A phenylalanine on a loop of the target sits at the centre of this binding site, ringed by side chains from a 118-residue nanobody. The target is 2-amino-4-hydroxy-6-hydroxymethyldihydropteridine pyrophosphokinase from Bacteroidaceae, an enzyme of folate synthesis. Nothing here is measured: every structure and outcome is a computed prediction.

Target sequence: MIYTISIGSNKHRKDNLALARRRLSELFPDICFSVEEETEPLFLHHSYLFSNQVARFVSDCQAKEIISLLKAIEREAGRTAEEKKQEIVRLDIDLLSCDSVIYKPEDLKRDYIVRGLKQLSPDNCG

Starting nanobody: QVQLQESGGGLVQAGGSLRLSCAASGSTSSIYAMGWYRQAPGKEREFVAAIFRSGSTNYADSVKGRFTISRDNAKNTVYLQMNSLKPEDTAVYYCAVQLGIFSTELYWGQGTQVTVSS

This is the structural model for those sequences.
């Protein structure tokens, strides 16, 4: 099965995206990542910059297991109650699709997701 | 596929109050934040206030202590209570919605006129 995920952060962005890339590469050795993209927040939201990547990998694991593994990586980055109140996201990893099954159809329309997907082959990393 | 319906604008004397509403309909499940911008004649559109899914809020310095943003999650509706209005608050007020925390675009309403007479 071909999985597509998104990875985002607005706190310690370089370190947290590097953490995600390391753990995902350990789990899915054939994973490919789009180039990390930096964007500005909307609504003057604390002036934090955001960083995003899209990734694609092949796995025989079911989507439920993939989601569990992604959540474990998010927990490694941590988050305090005070950070949640301030809209701080150390690491957010979302399952977008598995083969033809779409889990986040509105996310797939986002411009930064579309740009990231264009960098990856339809089947896998090219 | 989010539609925004604004209401509550009008004419008011300085020192008065108005309450703006913005109801979102359509594909609302991914709404991360809702808020308000305003644009006075001959000026650029400027941020006023926002409320985030967590319940946290952000305000422009020019409105802090006078304006209060709130939300009714059951109706996907945001409110802007505007107190102690000044002539410089005169503008078209636009509702805006952010879909997803990492979104780079806002979805806009049509705007509602607020006019504060001296």
């Amino acid at each position: 099965m071909i999985y597509t995920i998104s990875i985002g952060s607005n706190k310690h962005r370089k370190d947290n995206l590097a953490l995600a890339r390391r753990r995902l590469s350990e789990l899915f050795p054939d994973i490919c990542f789009s180039v990390e993209e930096e964007t500005e927040p909307l609504f003057l939201h604390h002036s934090y910059l955001f960083s995003n990547q899209v990734a694609r990998f092949v796995s025989d694991c079911q989507a439920k297991e993939i989601i569990s593994l992604l959540k474990a990586i998010e927990r490694e980055a941590g988050r305090t109650a005070e950070e949640k109140k301030q809209e701080i996201v150390r690491l957010d990893i979302d399952l977008l699709s598995c083969d033809s099954v779409i889990y986040k159809p509105e996310d797939l329309k986002r411009d930064y997701i579309v740009r990231g997907l264009k960098q990856l082959s339809p089947d896998n990393c090219g | 596929q989010v539609q925004l319906q604004e209401s509550g604008g009008g004419l008011v004397q300085a020192g008065g109050s108005l309450r703006l509403s913005c109801a979102a309909s359509g594909s609302t499940s991914s709404i991360y934040a809702m808020g308000w911008y305003r644009q006075a004649p001959g000026k650029e559109r400027e941020f006023v206030a926002a409320i985030f899914r967590s319940g946290s809020t952000n305000y422009a310095d020019s409105v802090k202590g006078r304006f209060t943003i709130s939300r009714d999650n059951a109706k996907n509706t945001v409110y802007l209570q505007m107190n102690s209005l000044k002539p410089e608050d005169t503008a078209v007020y636009y509702c805006a919605v952010q879909l997803g925390i990492f979104s780079t675009e806002l979805y806009w309403g049509q705007g509602t006129q607020v006019t504060v007479s001296s």

Numbering runs sequentially along each chain, with no antibody scheme. The central phenylalanine is the target's Phe43, touched by all three binding loops (CDR1, CDR2 and CDR3) and by the binder's framework residues Tyr37 and Phe47. The binder's Tyr32, Ser54 and Ser56 hydrogen-bond to target Glu87, while CDR3 reaches the target's strands. Each variant is built on and compared with the baseline, the best design so far.

## M34Y in CDR1

Is M34Y harmful or helpful to the complex? Neither; it is predicted to be roughly neutral. The binder's Met34 only grazes target Phe43, and tyrosine does the same, so the ring adds little to the interface. A hydrogen bond from binder Tyr37 to the backbone of Phe43 disappears at no evident net cost. The starting design remains the baseline.

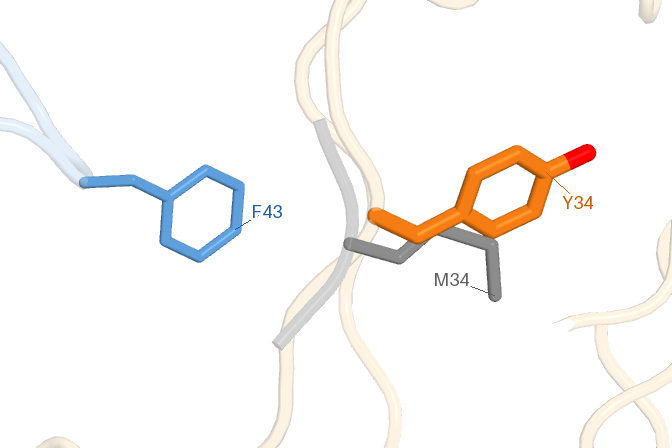
M34Y beside target Phe43, with the old side chain in gray, the new one in orange and the target in blue. In every panel, a dashed line is a polar contact in that particular model; some don't hold up in repeat predictions, and the text doesn't count them.

## M34W in CDR1

Does M34W reduce affinity for the target? No, predicted affinity stays about where it is. Even tryptophan makes only glancing contact with target Phe43, and binder Tyr37 again loses its hydrogen bond. Position 34 seems to tolerate large rings without putting them to use. Met34 stays.

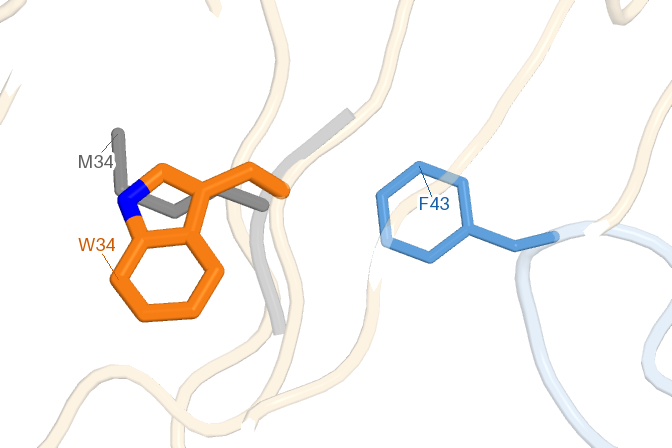
M34W beside target Phe43.

## S54K with Q98Y

If we make S54K and Q98Y together, do we lose affinity? Yes, predicted affinity falls. In the baseline, Ser54 of CDR2 hydrogen-bonds to target Glu87, and Gln98 of CDR3 rests against target Leu42 and Phe43. A lysine near an acid and a ring near hydrophobic residues both sound plausible, but the variant cannot be placed reliably on the target. We cannot tell which change is responsible, and neither is kept.

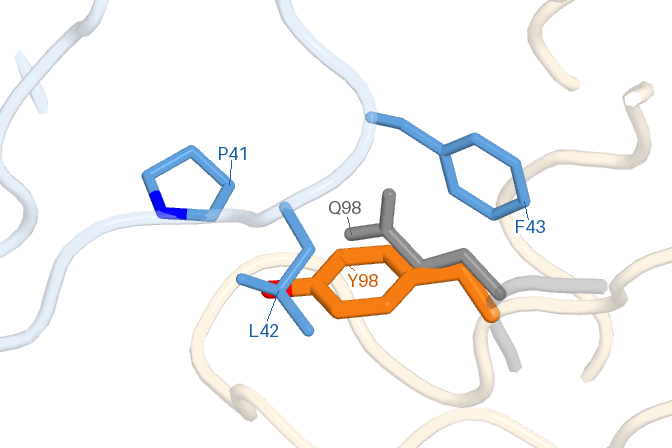
Q98Y with target Pro41, Leu42 and Phe43.

## T104D in CDR3

Relative to the baseline, is the T104D variant a tighter or a looser binder? Tighter, as modelled. The binder's Thr104 touches target Thr39 and hydrogen-bonds to target Asp111. Aspartate instead lies against target Tyr112 and hydrogen-bonds to its backbone, although this puts a negative charge near Asp111.

Elsewhere, binder Arg53 gains a salt bridge to target Glu87 as binder Phe52 and Ser54 let go of that residue. Binder Phe102 gains a backbone hydrogen bond to target Arg110 and loses contact with target Asn52. Together, the new interactions may outweigh the losses and the repulsion. T104D enters the baseline.

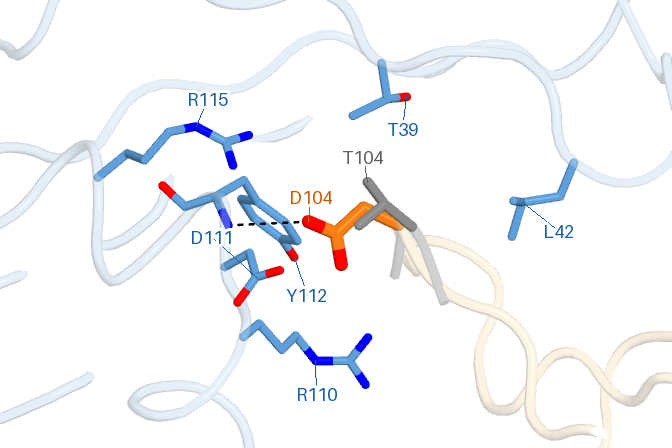
T104D with target Thr39, Arg110, Asp111, Tyr112 and Arg115.

## F52N in CDR2

What effect does F52N have on affinity? Predicted affinity drops sharply. The binder's Phe52 lies against target Phe43 and His45, offering a broad nonpolar face to two other rings. Asparagine is small and polar, and the variant has no dependable modelled position. Lost packing is a likely cause, and Phe52 stays.

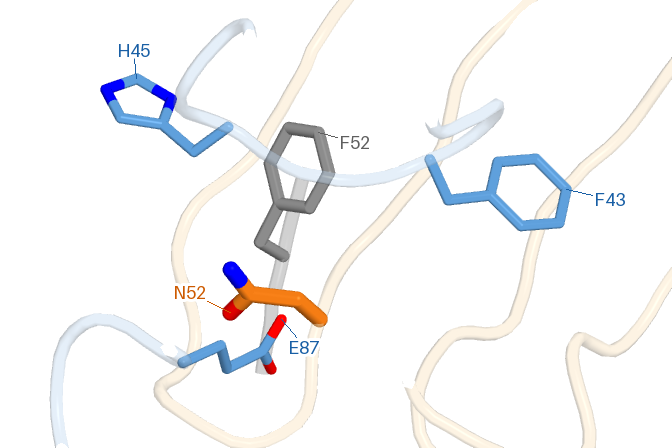
F52N with target Phe43, His45 and Glu87.

## A50M in CDR2

Does A50M help or harm the complex? It is predicted to do great harm. The binder's Ala50 already reaches target Phe43 with a single methyl group. No convincing complex emerges with methionine, which suggests that its longer chain, though hydrophobic, takes up space the target ring needs. The baseline keeps alanine.

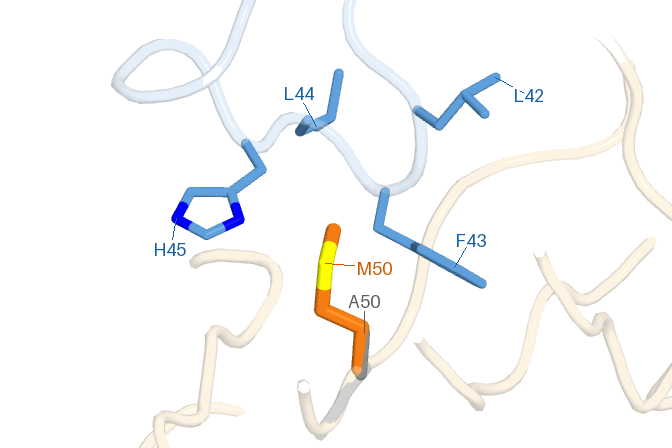
A50M laid onto the baseline's pose, with target Leu42, Phe43, Leu44 and His45.

## R53S in CDR2

Does R53S weaken binding? No, computed affinity is about the same. The binder's Arg53 leans on target Glu87 and forms a salt bridge with it, while serine offers the same residue a hydrogen bond. A neutral polar contact appears sufficient, perhaps because a salt bridge must repay the cost of taking water away from two charges. With no clear gain, Arg53 stays.

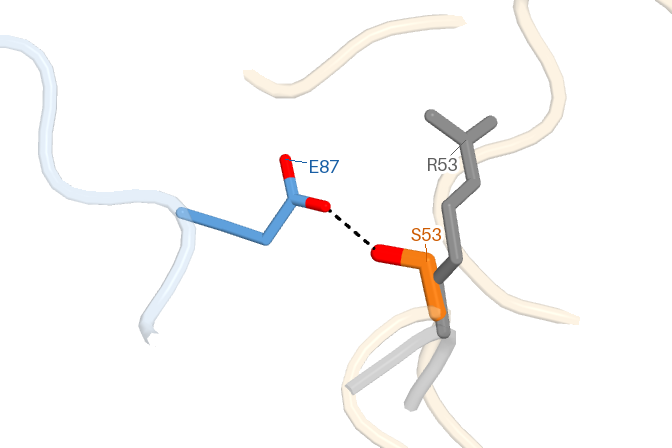
R53S beside target Glu87.

## A50R in CDR2

If we make A50R, do we lose affinity? Yes, predicted affinity falls steeply. A long, charged side chain replaces the methyl that touches target Phe43, and the binder's placement becomes uncertain. Burying a charge may add to the cost, but uncharged methionine also fares badly here, so size is the simpler explanation. Ala50 remains.

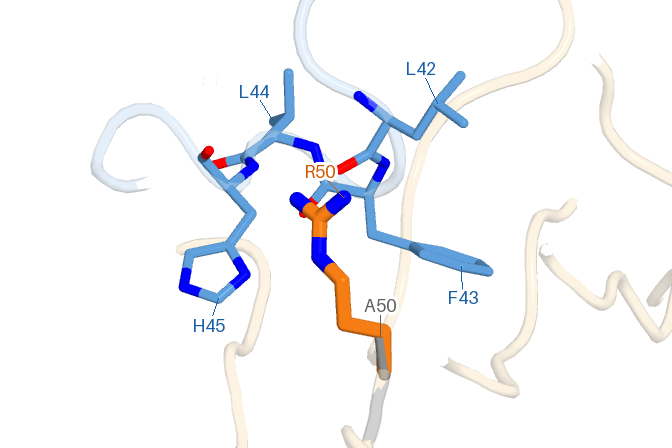
A50R laid onto the baseline's pose, with target Leu42, Phe43, Leu44 and His45.

## F52Q in CDR2

Is the F52Q variant a tighter or a looser binder than the baseline? Far looser, by prediction. Glutamine reaches further than asparagine, yet it too yields no trustworthy complex in place of the ring that meets target Phe43 and His45. The two amides together suggest that this position needs a broad hydrophobic surface, possibly an aromatic one. Phe52 is retained.

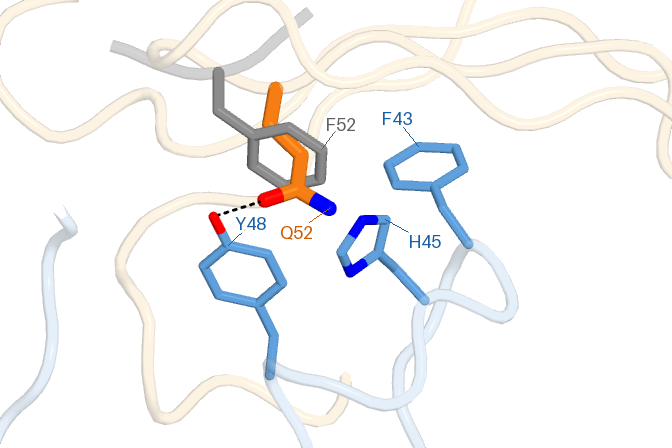
F52Q with target Phe43, His45 and Tyr48.

## G35F in CDR1

How does G35F affect affinity? Modelled affinity decreases greatly. The binder's Gly35 just brushes target Phe43, which might look like a gap waiting to be filled. With phenylalanine, however, no clear binding arrangement is found. The absence of a side chain may be what makes room for the target ring, and glycine stays.

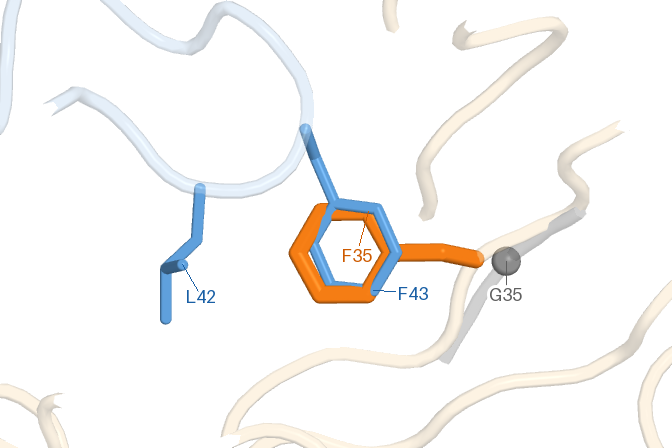
G35F laid onto the baseline's pose, with target Leu42 and Phe43.

## D104P in CDR3

Is D104P harmful or helpful? Harmful, according to the prediction. The binder's Asp104 touches target Tyr112 and hydrogen-bonds to its backbone. Proline would remove the repulsion with target Asp111, but its side chain cannot make that bond, and it restricts the loop's shape. Either could matter, though the variant's structure is too uncertain to say. Asp104 stays in the baseline.

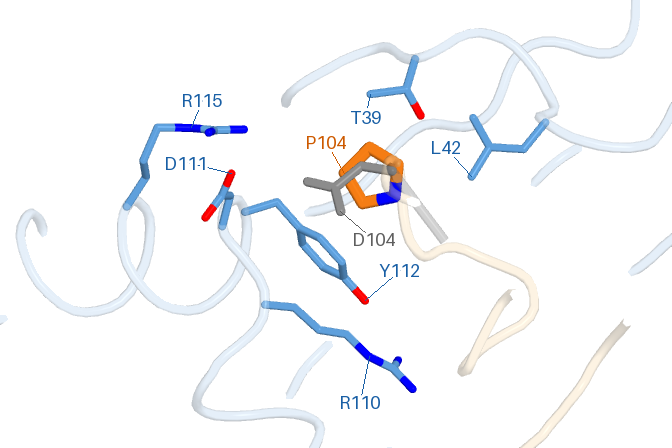
D104P with target Thr39, Arg110, Asp111, Tyr112 and Arg115.

## A33W in CDR1

Does A33W reduce affinity? Yes, the predicted reduction is large. The binder's Ala33 is another small residue in direct contact with target Phe43, and the tryptophan variant settles into no reliable complex. As at binder positions 35 and 50, bulk probably crowds the hollow that receives the ring. Ala33 is kept.

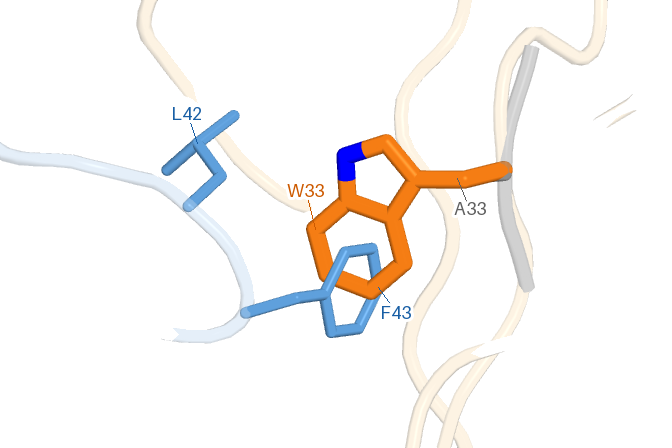
A33W laid onto the baseline's pose, with target Leu42 and Phe43.

## L106W in CDR3

If we make L106W, do we lose affinity? No, we are predicted to gain it. The binder's Leu106 touches target Leu42 and Phe43, whereas tryptophan rests on Leu42 and the binder shifts its position.

Binder Tyr37 moves its hydrogen bond from the backbone of Phe43 to that of Leu42. Binder Ser30 gains a hydrogen bond to target Arg110, binder Tyr32 trades packing for a hydrogen bond at target Glu87, and binder Phe47 leaves target Leu44. The benefit may come from the broad ring against Leu42, from the new seating, or from both. L106W joins T104D in the baseline.

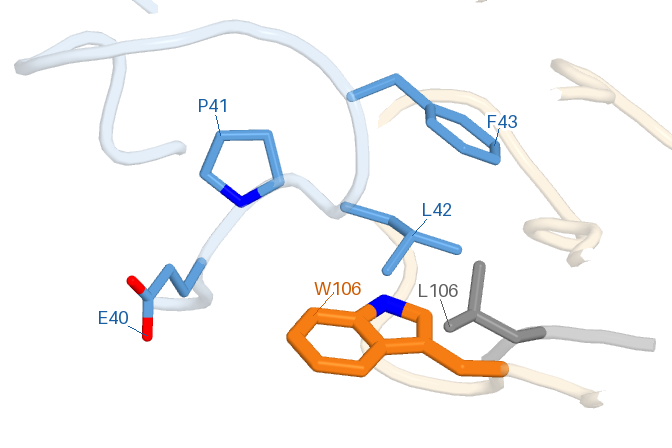
L106W with target Glu40, Pro41, Leu42 and Phe43.

## S30V with D104S

Is a variant with S30V and D104S a tighter or a looser binder? It is predicted to be tighter. In CDR1, Ser30's hydrogen bond to target Arg110 gives way to valine packing against target Glu106. In CDR3, Asp104 touches target Thr39 and forms a salt bridge with target Arg115 in the shifted baseline. Serine gives these up and uses its own backbone to hydrogen-bond to target Asp111.

Binder Tyr32, Ile101 and Phe102 also gain contact with target Glu87, Phe50 and Asn52, respectively, while Phe102 leaves target Val89. A neutral residue may sit more easily beside Asp111, but neither change can be credited alone. Both are carried forward.

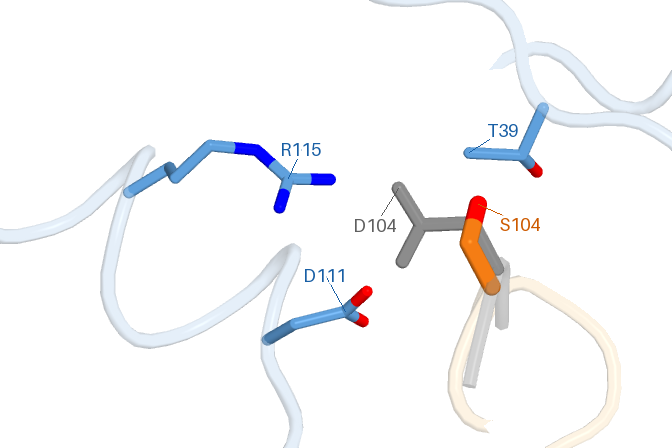
D104S with target Thr39, Asp111 and Arg115.

## A96M in CDR3

What does A96M do to affinity? Computed affinity decreases by a wide margin. The binder's Ala96 touches target Phe43, and methionine reaches both Phe43 and Leu42. Meanwhile, binder Gln98 loses its hydrogen bond to the backbone of Leu42, and binder Trp108 loses its packing on that residue. The larger side chain seems to win its contact by displacing useful neighbours. Ala96 stays.

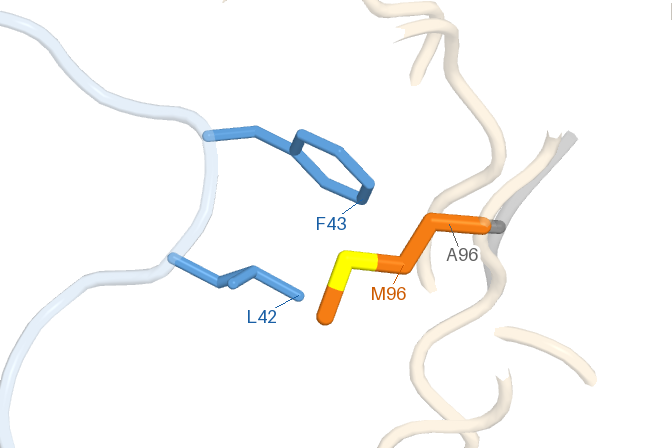
A96M with target Leu42 and Phe43.

## F102R in CDR3

Is F102R harmful or helpful to the complex? Helpful, as modelled. The binder's Phe102 sits among target Gly8, Ser9, Phe50, Asn52, Asp92 and Tyr112, a rather polar setting for a phenyl ring. Arginine keeps the packing on Gly8, Phe50, Asn52 and Tyr112, along with a backbone hydrogen bond to target Thr39. It adds a salt bridge to target Asp94 and hydrogen bonds to the target's Ser6, Tyr112 and Ile7 backbone.

Binder Leu99 loses contact with target Arg110, but arginine appears to more than compensate, with a stem that packs and a charged tip that satisfies polar groups. F102R enters the baseline.

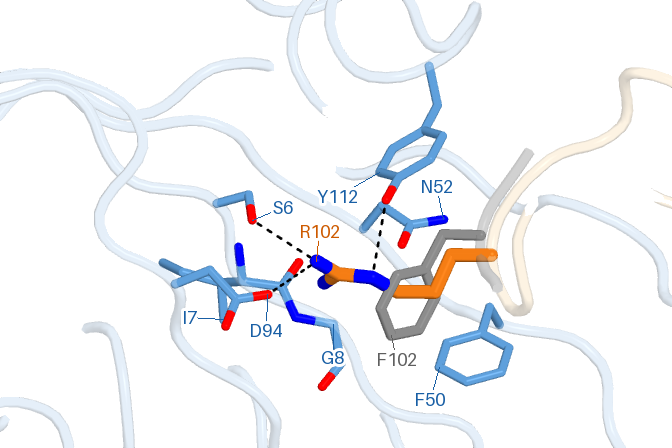
F102R with target Ser6, Ile7, Gly8, Phe50, Asn52, Asp94 and Tyr112.

## What the target asks of a binder

The best design carries S30V, F102R, T104S (by way of aspartate) and L106W. It is predicted to bind far better than the starting nanobody, although confidence in its modelled interface is only moderate.

Final sequence: QVQLQESGGGLVQAGGSLRLSCAASGSTSVIYAMGWYRQAPGKEREFVAAIFRSGSTNYADSVKGRFTISRDNAKNTVYLQMNSLKPEDTAVYYCAVQLGIRSSEWYWGQGTQVTVSS

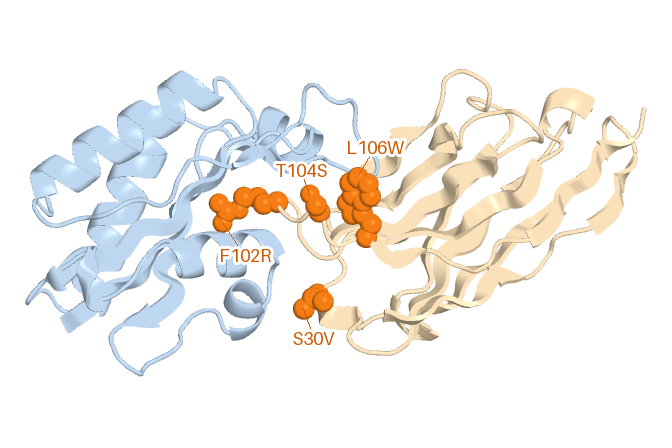
The whole final complex, with the target in pale blue, the binder in pale orange and the side chains that differ from the start as orange spheres.

The predictions favor a hollow for target Phe43, lined by the binder's small Ala33, Gly35, Ala50 and Ala96 and its aromatic Tyr37, Phe47 and Phe52. Beside it, they favor tryptophan at binder position 106, against target Leu42. On the target's strands, they prefer arginine to phenylalanine at binder position 102, where it both packs and pairs with target Asp94.

Small polar side chains suit binder position 104, with serine supported only in company with Val30. Target Glu87 takes hydrogen bonds from the binder's Tyr32, Ser54 and Ser56 and seems not to need a salt bridge, while larger rings at binder position 34 bring no gain. The predictions disfavor proline at 104 and the pairing of S54K with Q98Y. Most strongly, they disfavor replacing the binder's Phe52 with a polar amide or putting bulky side chains at the small positions around target Phe43.